# Side-chain preferences of a minibinder against a Marinobacter winged helix-turn-helix protein

The target was a winged helix-turn-helix domain-containing protein from Marinobacter, of which the sequence used may represent a single domain. The binding site lay on a largely helical surface in its C-terminal half, where hydrophobic side chains are interspersed with charged ones.

Target sequence: MSSTQIVLTAGKTQCQLIVEHVTATGGITSWEAINHYGITRLAARIHDLNNTGRAMKAEDIGDGYVRYVPDHKARADYYRVSINNLMYLGSPSEIAQKLPRLTEKFVQNLRLTITKPAQLSLV

Starting binder sequence: MSEEEALKIVKKLAELAVAIAEQIAEGKKPSKKIAEELKKIRKIIEKNPEGFKEYQEIVQELHSYL

Predicted structure:
Amino acid sequence: MSSTQIVLTAGKTQCQLIVEHVTATGGITSWEAINHYGITRLAARIHDLNNTGRAMKAEDIGDGYVRYVPDHKARADYYRVSINNLMYLGSPSEIAQKLPRLTEKFVQNLRLTITKPAQLSLV
Amino acid sequence: MSEEEALKIVKKLAELAVAIAEQIAEGKKPSKKIAEELKKIRKIIEKNPEGFKEYQEIVQELHSYL
């Protein structure tokens, strides 16, 4: 019965809510952040995300309004650095455990910067 | 295949992924040397698909840039 309630009380941060929204819908505006999640400082939360593998960029949608969408180039760069650091500094066990996922993330984001993906309707 | 040998393959694949990305970012096709190295890795992975299950899609994607 409950569908969208209590997310903040379950320990999700505002950044987590933003990332989940963008993953589900492709982007987020300040209006959506306020009305769906009570997030009043979206740009500040986007700034926080941009130091991680969840970077986003502003997309101009007209009349001075912006929508934040994934920044796949910045994310690819983040994972490239993470791969290099792991290979340079990691133990054999750490490399075996972590490298598959980091490489997957790098390639996925690289693909999205090169081929400009068609908008996929995933059901 | 030993764990040490498998780790070497995984590291090489990551190196190739970075190298391919760098050449594409420069507007280039990956070099012949990189292409041959990727083909060698693909053959090894095909011979042990369960051991490299997590890399199957990655290898296909990288090959598509050749």

All structures and changes in binding described here came from computation, not experiment. The binder was 66 residues long, and every residue named with a higher number belongs to the target. Initially, the binder's first helix ran from Leu7, beside Pro92, Ile95 and Ala96, to Ile24, beside Ile114. A loop rested on Pro100, and the third helix followed the target from Thr103 to Ile114. Each variant was made from, and compared with, the best design so far, termed the reference.

## The two helices facing Leu99 and Thr103

With p.Ala14Phe in place, the binder was predicted to bind more weakly. Ala14, in the first helix, had rested against the target's Leu99, whereas the phenylalanine variant could not be placed with confidence. The ring may have been hard to accommodate with these neighbours and in this binding orientation. The starting design remained the reference.

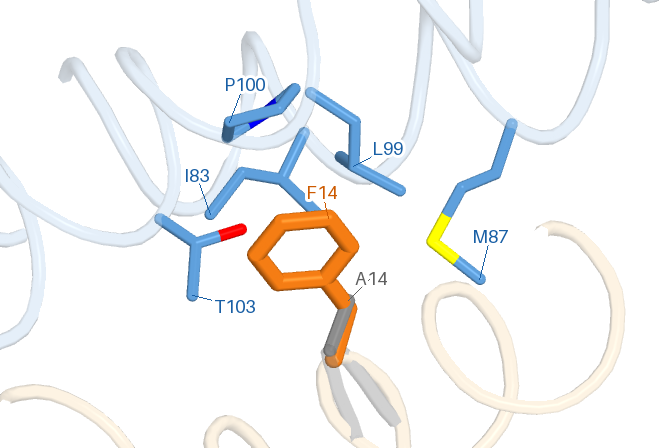
Close-up of p.Ala14Phe laid onto the earlier pose near Ile83, Met87 and Leu99, with the old side chain gray, the new one orange and target residues blue. These views use one predicted model apiece and draw its polar contacts as dashes; only those that persist from model to model count as bonds in the text.

For p.Val10Leu/p.Ala14Tyr/p.Tyr55Ile, the computed consequence was weaker binding, and the variant was set aside. Val10 and Ala14 had both touched Leu99, and the loop residue Tyr55 had covered Pro100. No reliable pose emerged. Enlarging both neighbours of Leu99 may have crowded it, but this could not be separated from the loss of the loop's aromatic ring.

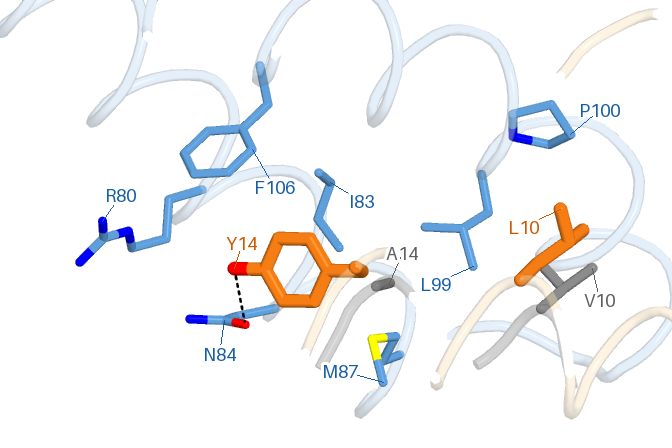
Close-up of p.Val10Leu/p.Ala14Tyr with target residues including Ile83, Met87 and Leu99.

Following p.Ile58Leu, the binder was expected to bind more strongly, and this variant became the reference. In the third helix, Ile58 had contacted Thr103 and Glu104, and leucine retained only Thr103. Elsewhere, Val18 reached Phe106, Ala25 reached Leu110, and Glu22 formed a salt bridge with Arg80. The contacts of Ala21 with Phe106, Ile24 with Ile114 and Glu61 with Val107 receded. Since leucine gained no partner itself, the benefit probably arose from a subtle reseating of the helices.

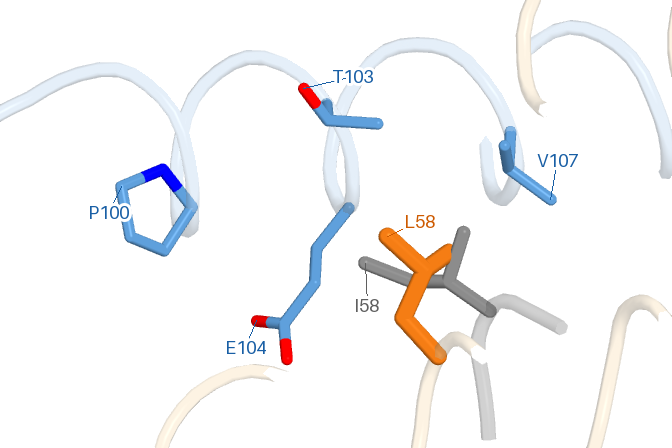
Close-up of p.Ile58Leu beside the target's Thr103, Glu104 and Val107.

Carrying p.Leu7Tyr/p.Ala17Ser/p.Glu61Trp, the binder was predicted to bind far more weakly and was not retained. Leu7 had lain against Pro92 and Ile95, Ala17 had grazed Thr103 and Val107, and Glu61 had paired with Arg111. The variant had no dependable placement. Added bulk at position 7, a hydroxyl at position 17 and the removal of the charge pair were all possible causes.

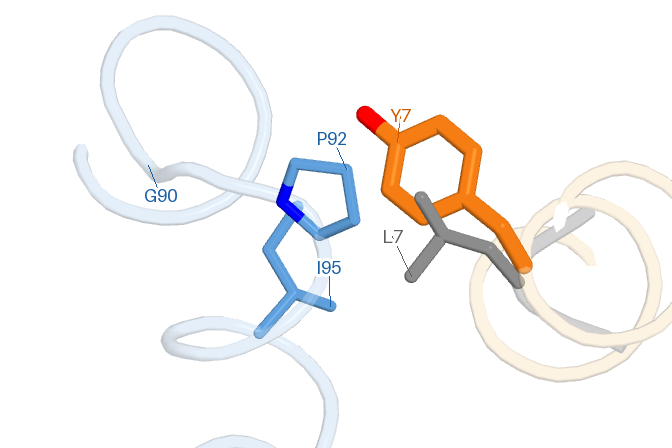
Close-up of p.Leu7Tyr near the target's Gly90, Pro92 and Ile95.

## The length of the first helix and the tip of the third

For p.Val10Ala/p.Lys11Ala/p.Ala21Tyr, the prediction was improved binding, and all three mutations entered the reference. Ala21 had only brushed Phe106, Val107 and Leu110. Tyrosine instead hydrogen-bonded to His72 and packed against it, Arg75, Ala76, Asn109 and Leu110, a partly polar surface suited to a ring bearing a hydroxyl. Ala10 kept only a faint contact with Leu99, while Ala11 retained Met87 but gave up Ile95.

The binder also shifted. Ala14 moved from Leu99 to Ile83, Leu7 gained Ala96 and Val18 gained Ala76, while Glu15 left Met87 and Ala25 left Leu110. The tyrosine and the shortened side chains may have cooperated, and their shares could not be distinguished.

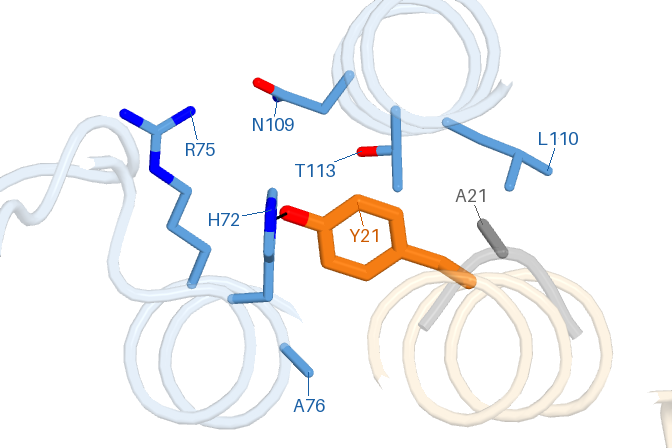
Close-up of p.Ala21Tyr with the target's His72, Arg75, Ala76, Asn109 and Leu110, the old binder laid onto the new pose.

Following p.Leu62Tyr, modelled binding was much weaker, so the reference stood. Leu62, in the third helix, had made only marginal contact with Leu110, and its replacement left the complex uncertain. So light a contact did not explain the loss, although tyrosine might have disturbed the packing between the binder's own helices.

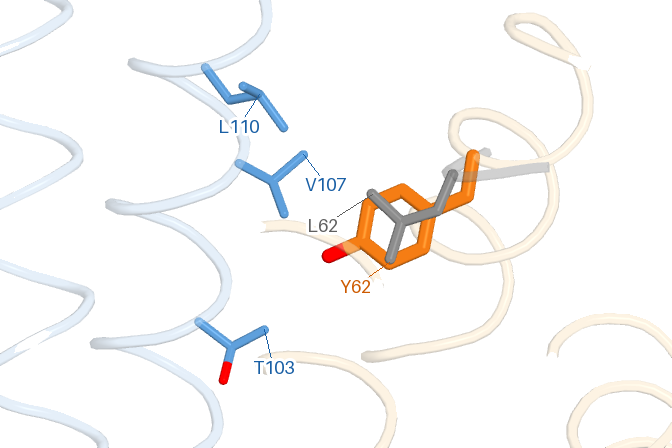
Close-up of p.Leu62Tyr near the target's Thr103, Val107 and Leu110.

With p.Leu7Phe in place, the binder was expected to bind far less well, and the mutation was dropped. Leucine had fitted against Pro92, Ile95 and Ala96, but no convincing pose was found with phenylalanine. Both are hydrophobic, which suggested that this patch was selective for shape and disfavoured a broad, rigid ring.

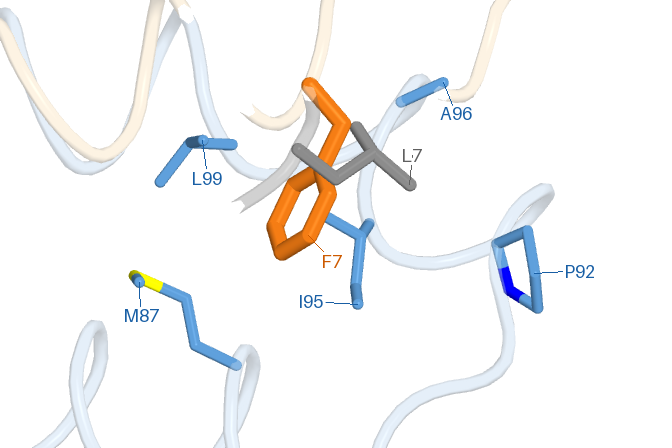
Close-up of p.Leu7Phe with the target's Pro92, Ile95, Ala96 and Leu99.

The computed consequence of p.Ala17Met was a large loss of binding, leaving the reference unchanged. The methyl group of Ala17 had sat directly against Phe106, and the methionine variant lacked a trustworthy pose. The helix probably approached the target too closely here to admit a long side chain.

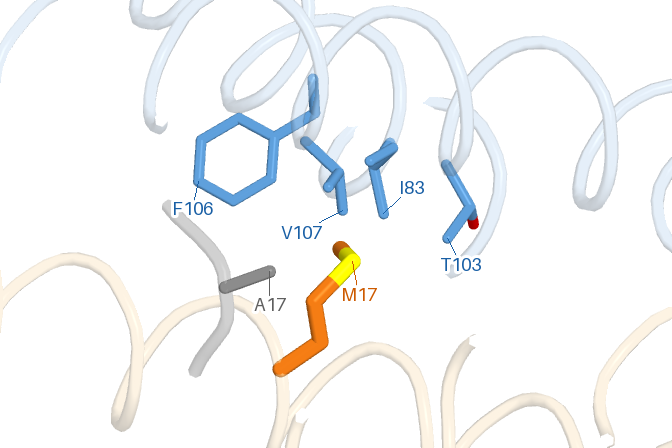
Close-up of p.Ala17Met near the target's Thr103, Phe106 and Val107.

After p.Tyr65Ile, the binder was predicted to bind much more weakly, and the tyrosine was kept. Near the end of the third helix, Tyr65 had covered Leu110 and Ile114. The variant could not be positioned reliably. A short, β-branched side chain may have been unable to replace the reach and flat face of an aromatic ring.

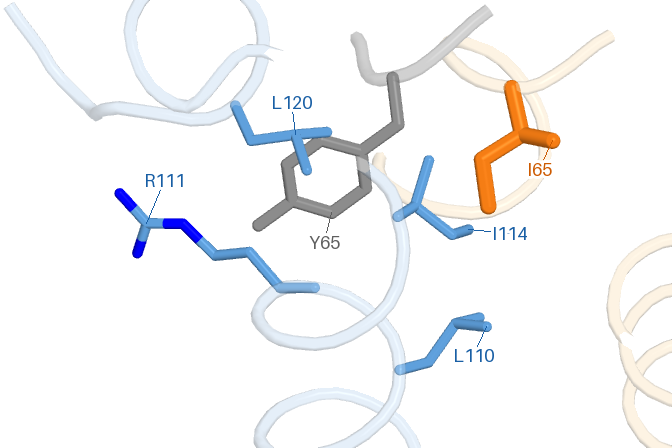
Close-up of p.Tyr65Ile beside the target's Leu110, Arg111 and Ile114.

With p.Leu7Trp/p.Ala11Thr/p.Ala17Met in place, predicted binding fell sharply, and the variant was discarded. The original residues had contacted the Pro92 patch, Met87 and Phe106, respectively, and no credible pose survived their enlargement. Met17 had already been unfavourable alone, as had a ring at position 7, so little could be inferred about Thr11.

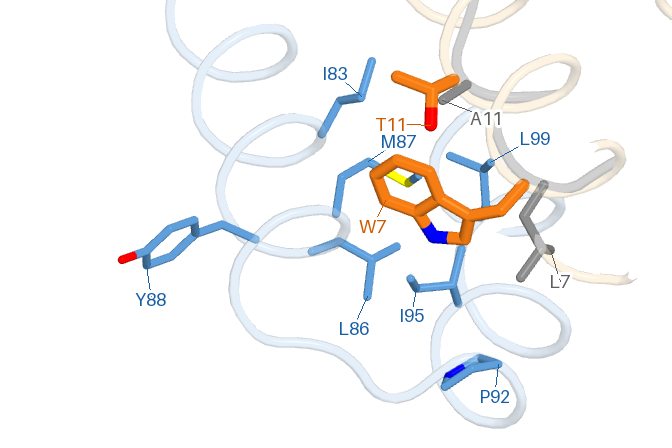
Close-up of p.Leu7Trp/p.Ala11Thr laid onto the earlier pose near the target's Met87, Pro92 and Ile95.

## The Arg80 flank and the surface from Thr103 to Ile114

For p.Ala11Ile/p.Glu15Ile/p.Val18Lys, the computed result was far weaker binding, and the reference held. Ala11 had touched Met87, Glu15 had skimmed Ile83 and Asn84, and Val18 had nestled among Ala76, Arg80 and Phe106. The variant's placement was unresolved. Lysine would bring positive charge into a snug site beside Arg80, a plausible liability, though either isoleucine might also have contributed.

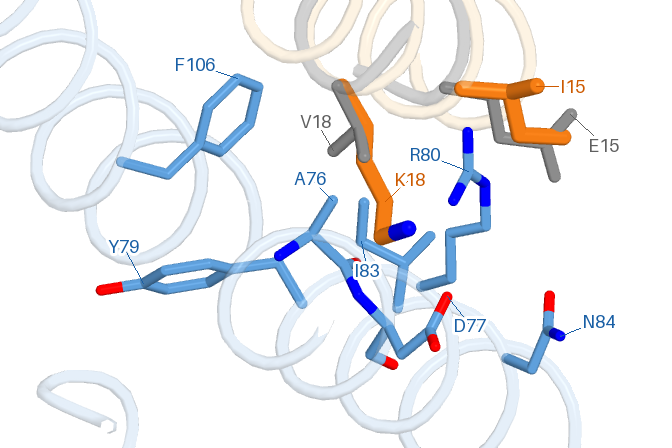
Close-up of p.Glu15Ile/p.Val18Lys laid onto the earlier pose near the target's Ala76, Arg80, Ile83 and Phe106.

Following p.Leu7Asn/p.Tyr21Phe/p.Tyr65Phe, the binder was expected to bind far more weakly, and none of these mutations was kept. Asn7 still touched Ile95 and Ala96 and hydrogen-bonded to the backbone of Pro92. Phe21, lacking the hydroxyl, lost the bond to His72 and lay against Leu110 and Ile114 instead. Phe65 no longer held those two residues as Tyr65 had.

The pose moved, bringing Glu3 onto Ala96 and Tyr55 onto Thr103, but separating Ala14 from Ile83 and both Val18 and Glu22 from Ala76. This suggested that the Tyr21 hydroxyl helped to orient the first helix, although it was not tested alone.

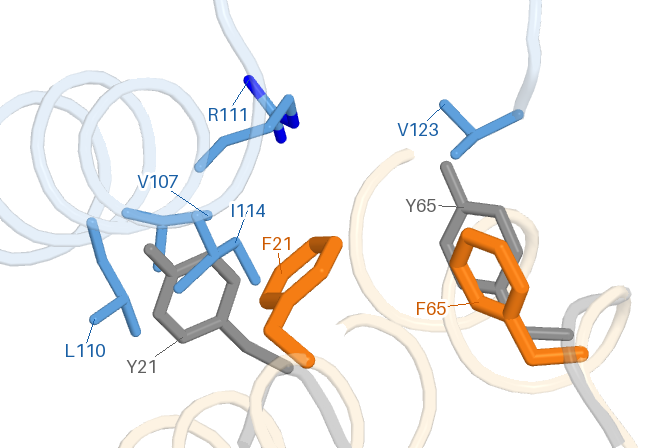
Close-up of p.Tyr21Phe/p.Tyr65Phe with the target's Leu110, Arg111 and Ile114, the old binder laid onto the new pose.

With p.Glu15Met/p.Ser64Lys/p.Tyr65Phe in place, the binder was predicted to bind about as well as the reference, which was retained. Met15 packed against Arg80 and Ile83, where glutamate had barely reached the target. Position 64 made no lasting contact as either serine or lysine, and Phe65 kept Leu110 but lost Ile114. The hydroxyl at position 65 therefore appeared dispensable, unless the methionine compensated for its loss.

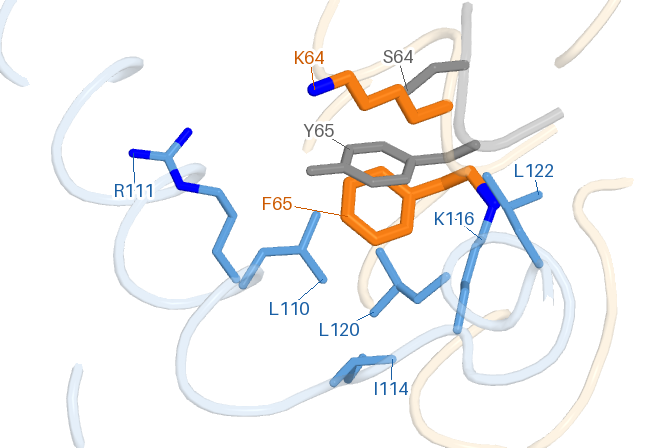
Close-up of p.Ser64Lys/p.Tyr65Phe with target residues including Leu110, Ile114 and Lys116.

The predicted effect of p.Val18Tyr/p.Glu22Lys/p.Ser64Ile was a severe weakening, and the variant was set aside. Val18 had fitted against Ala76, Arg80 and Phe106. Glu22 had touched Ala76 and paired with Arg80, despite the nearby negative charge of Asp77, while Ser64 had no stable partner. No secure pose was obtained. Crowding at position 18 and charge reversal opposite Arg80 were likelier causes than the peripheral isoleucine.

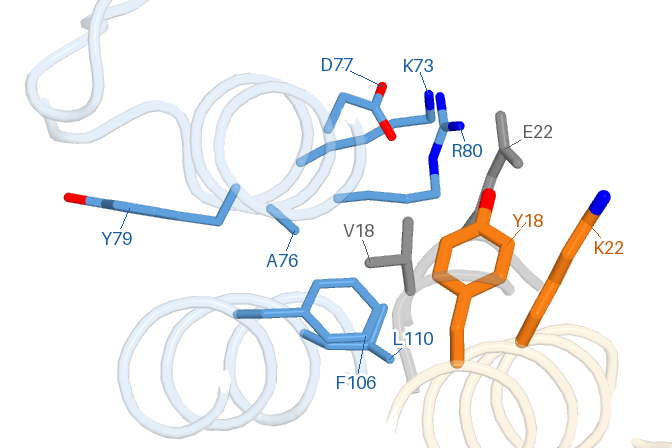
Close-up of p.Val18Tyr/p.Glu22Lys near the target's Ala76, Asp77, Arg80 and Phe106.

Following p.Leu58Ser, the binder was expected to bind about as strongly as before, so leucine stayed. Whereas Leu58 had packed against Thr103, serine only grazed Thr103, Glu104 and Val107. Tyr55 gained contact with Leu99, and Leu62 with Val107, perhaps making up the difference. This supported the inference that the earlier gain at position 58 owed more to helix seating than to leucine's own contacts.

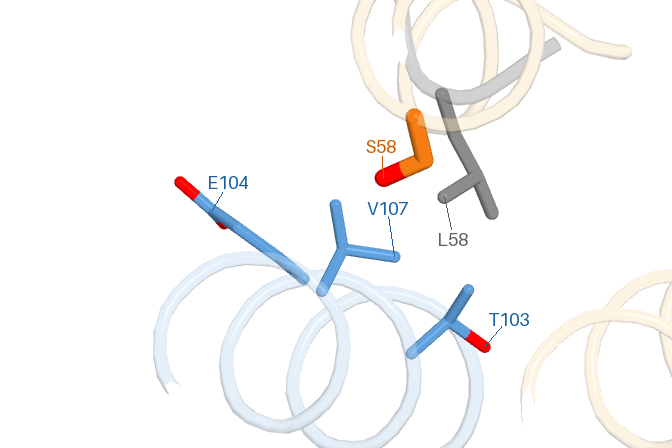
Close-up of p.Leu58Ser beside the target's Thr103, Glu104 and Val107.

## The surfaces around Ile83 and His72

With p.Ala14Arg in place, the binder was predicted to bind far more weakly, and the reference was unchanged. Ala14 now lay against Ile83 and Thr103, and the arginine variant yielded no confident complex. Burying a charged group in these largely nonpolar surroundings would probably be costly.

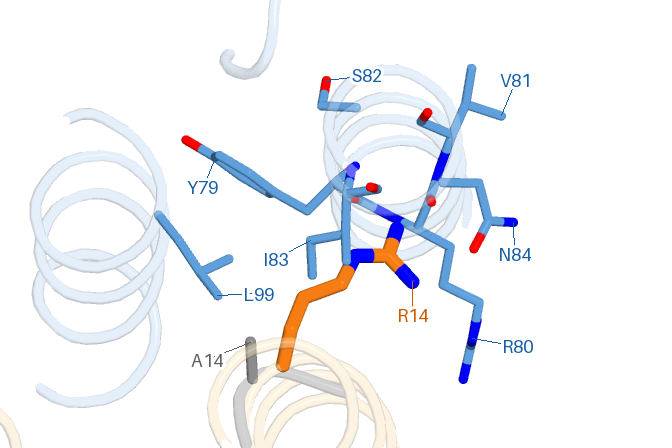
Close-up of p.Ala14Arg laid onto the earlier pose near the target's Tyr79, Arg80, Ile83 and Leu99.

For p.Tyr21Ser, the computed outcome was a large loss of binding, and the mutation was not adopted. Tyr21 had bonded to His72 while packing against Arg75, Ala76, Asn109 and Leu110. With serine, the binder could not be located reliably. A hydroxyl alone seemed insufficient without the ring to fill the space and carry it to His72.

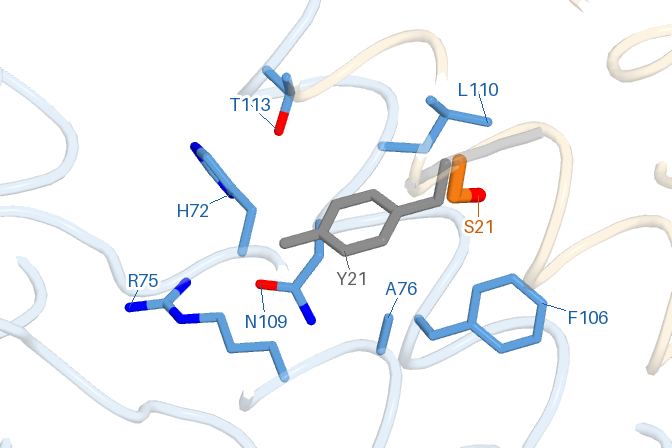
Close-up of p.Tyr21Ser laid onto the earlier pose with the target's His72, Arg75, Ala76 and Leu110.

Following p.Ala14Phe, now made in the current reference, the binder was predicted to bind more strongly, and the mutation was kept. Phenylalanine preserved alanine's contacts with Ile83 and Thr103 and extended to Tyr79, Leu102 and Phe106, filling a hydrophobic pocket with aromatic walls. Tyr55 also gained Leu99 and Thr103, and Glu57 reached Val107. The same mutation had been unfavourable in the starting design, where position 14 faced Leu99. The intervening mutations and shift in pose had probably aligned it with a space that could accept the ring.

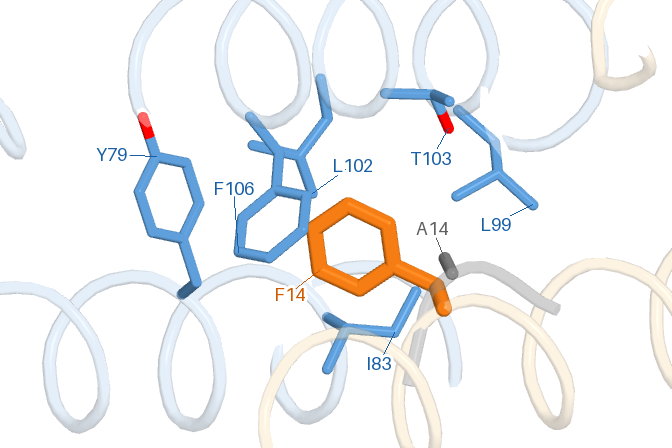
Close-up of p.Ala14Phe among the target's Tyr79, Ile83, Leu102, Thr103 and Phe106.

## The interface as a whole

This last variant was the best overall, carrying p.Val10Ala/p.Lys11Ala/p.Ala14Phe/p.Ala21Tyr/p.Ile58Leu. Its interface was modelled with confidence, and its predicted binding was far better than that of the starting design.

Final binder sequence: MSEEEALKIAAKLFELAVAIYEQIAEGKKPSKKIAEELKKIRKIIEKNPEGFKEYQELVQELHSYL

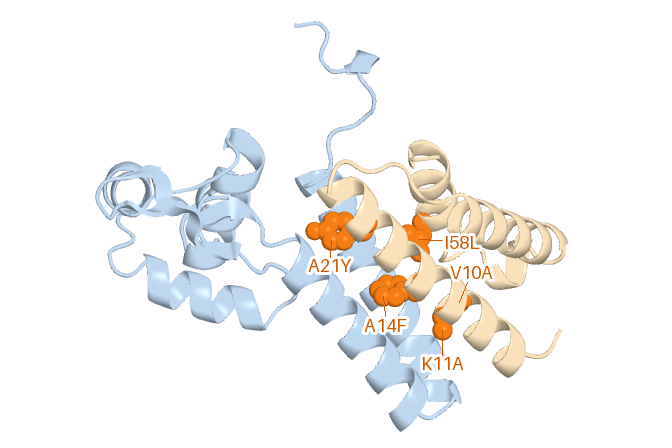
The final complex, with the target pale blue, the binder pale orange and side chains differing from the start shown as orange spheres.

The predictions favoured two aromatic anchors on the binder's first helix: tyrosine at position 21, reaching the target's His72, and phenylalanine at position 14, in the pocket between Tyr79, Ile83 and Phe106. The latter was favoured only after the helix had shifted, in a design with alanines at positions 10 and 11. Around these anchors, the preferred side chains were compact and nonpolar, with leucine at 7, alanine at 17 and valine at 18. Tyr55 covered Leu99 and Pro100, and an aromatic residue at 65 suited Leu110 and Ile114. Glutamates complemented the target's arginines, with Glu22 opposite Arg80 and Glu57 and Glu61 opposite Arg111, while positions 15, 58 and 64 appeared more permissive.

The predictions argued against rings at position 7, a long side chain at 17, arginine at 14, serine at 21, tyrosine at 62 and isoleucine at 65. Less directly, since these were tested only in combination, they also disfavoured bulk at position 18 and positive charge facing Arg80.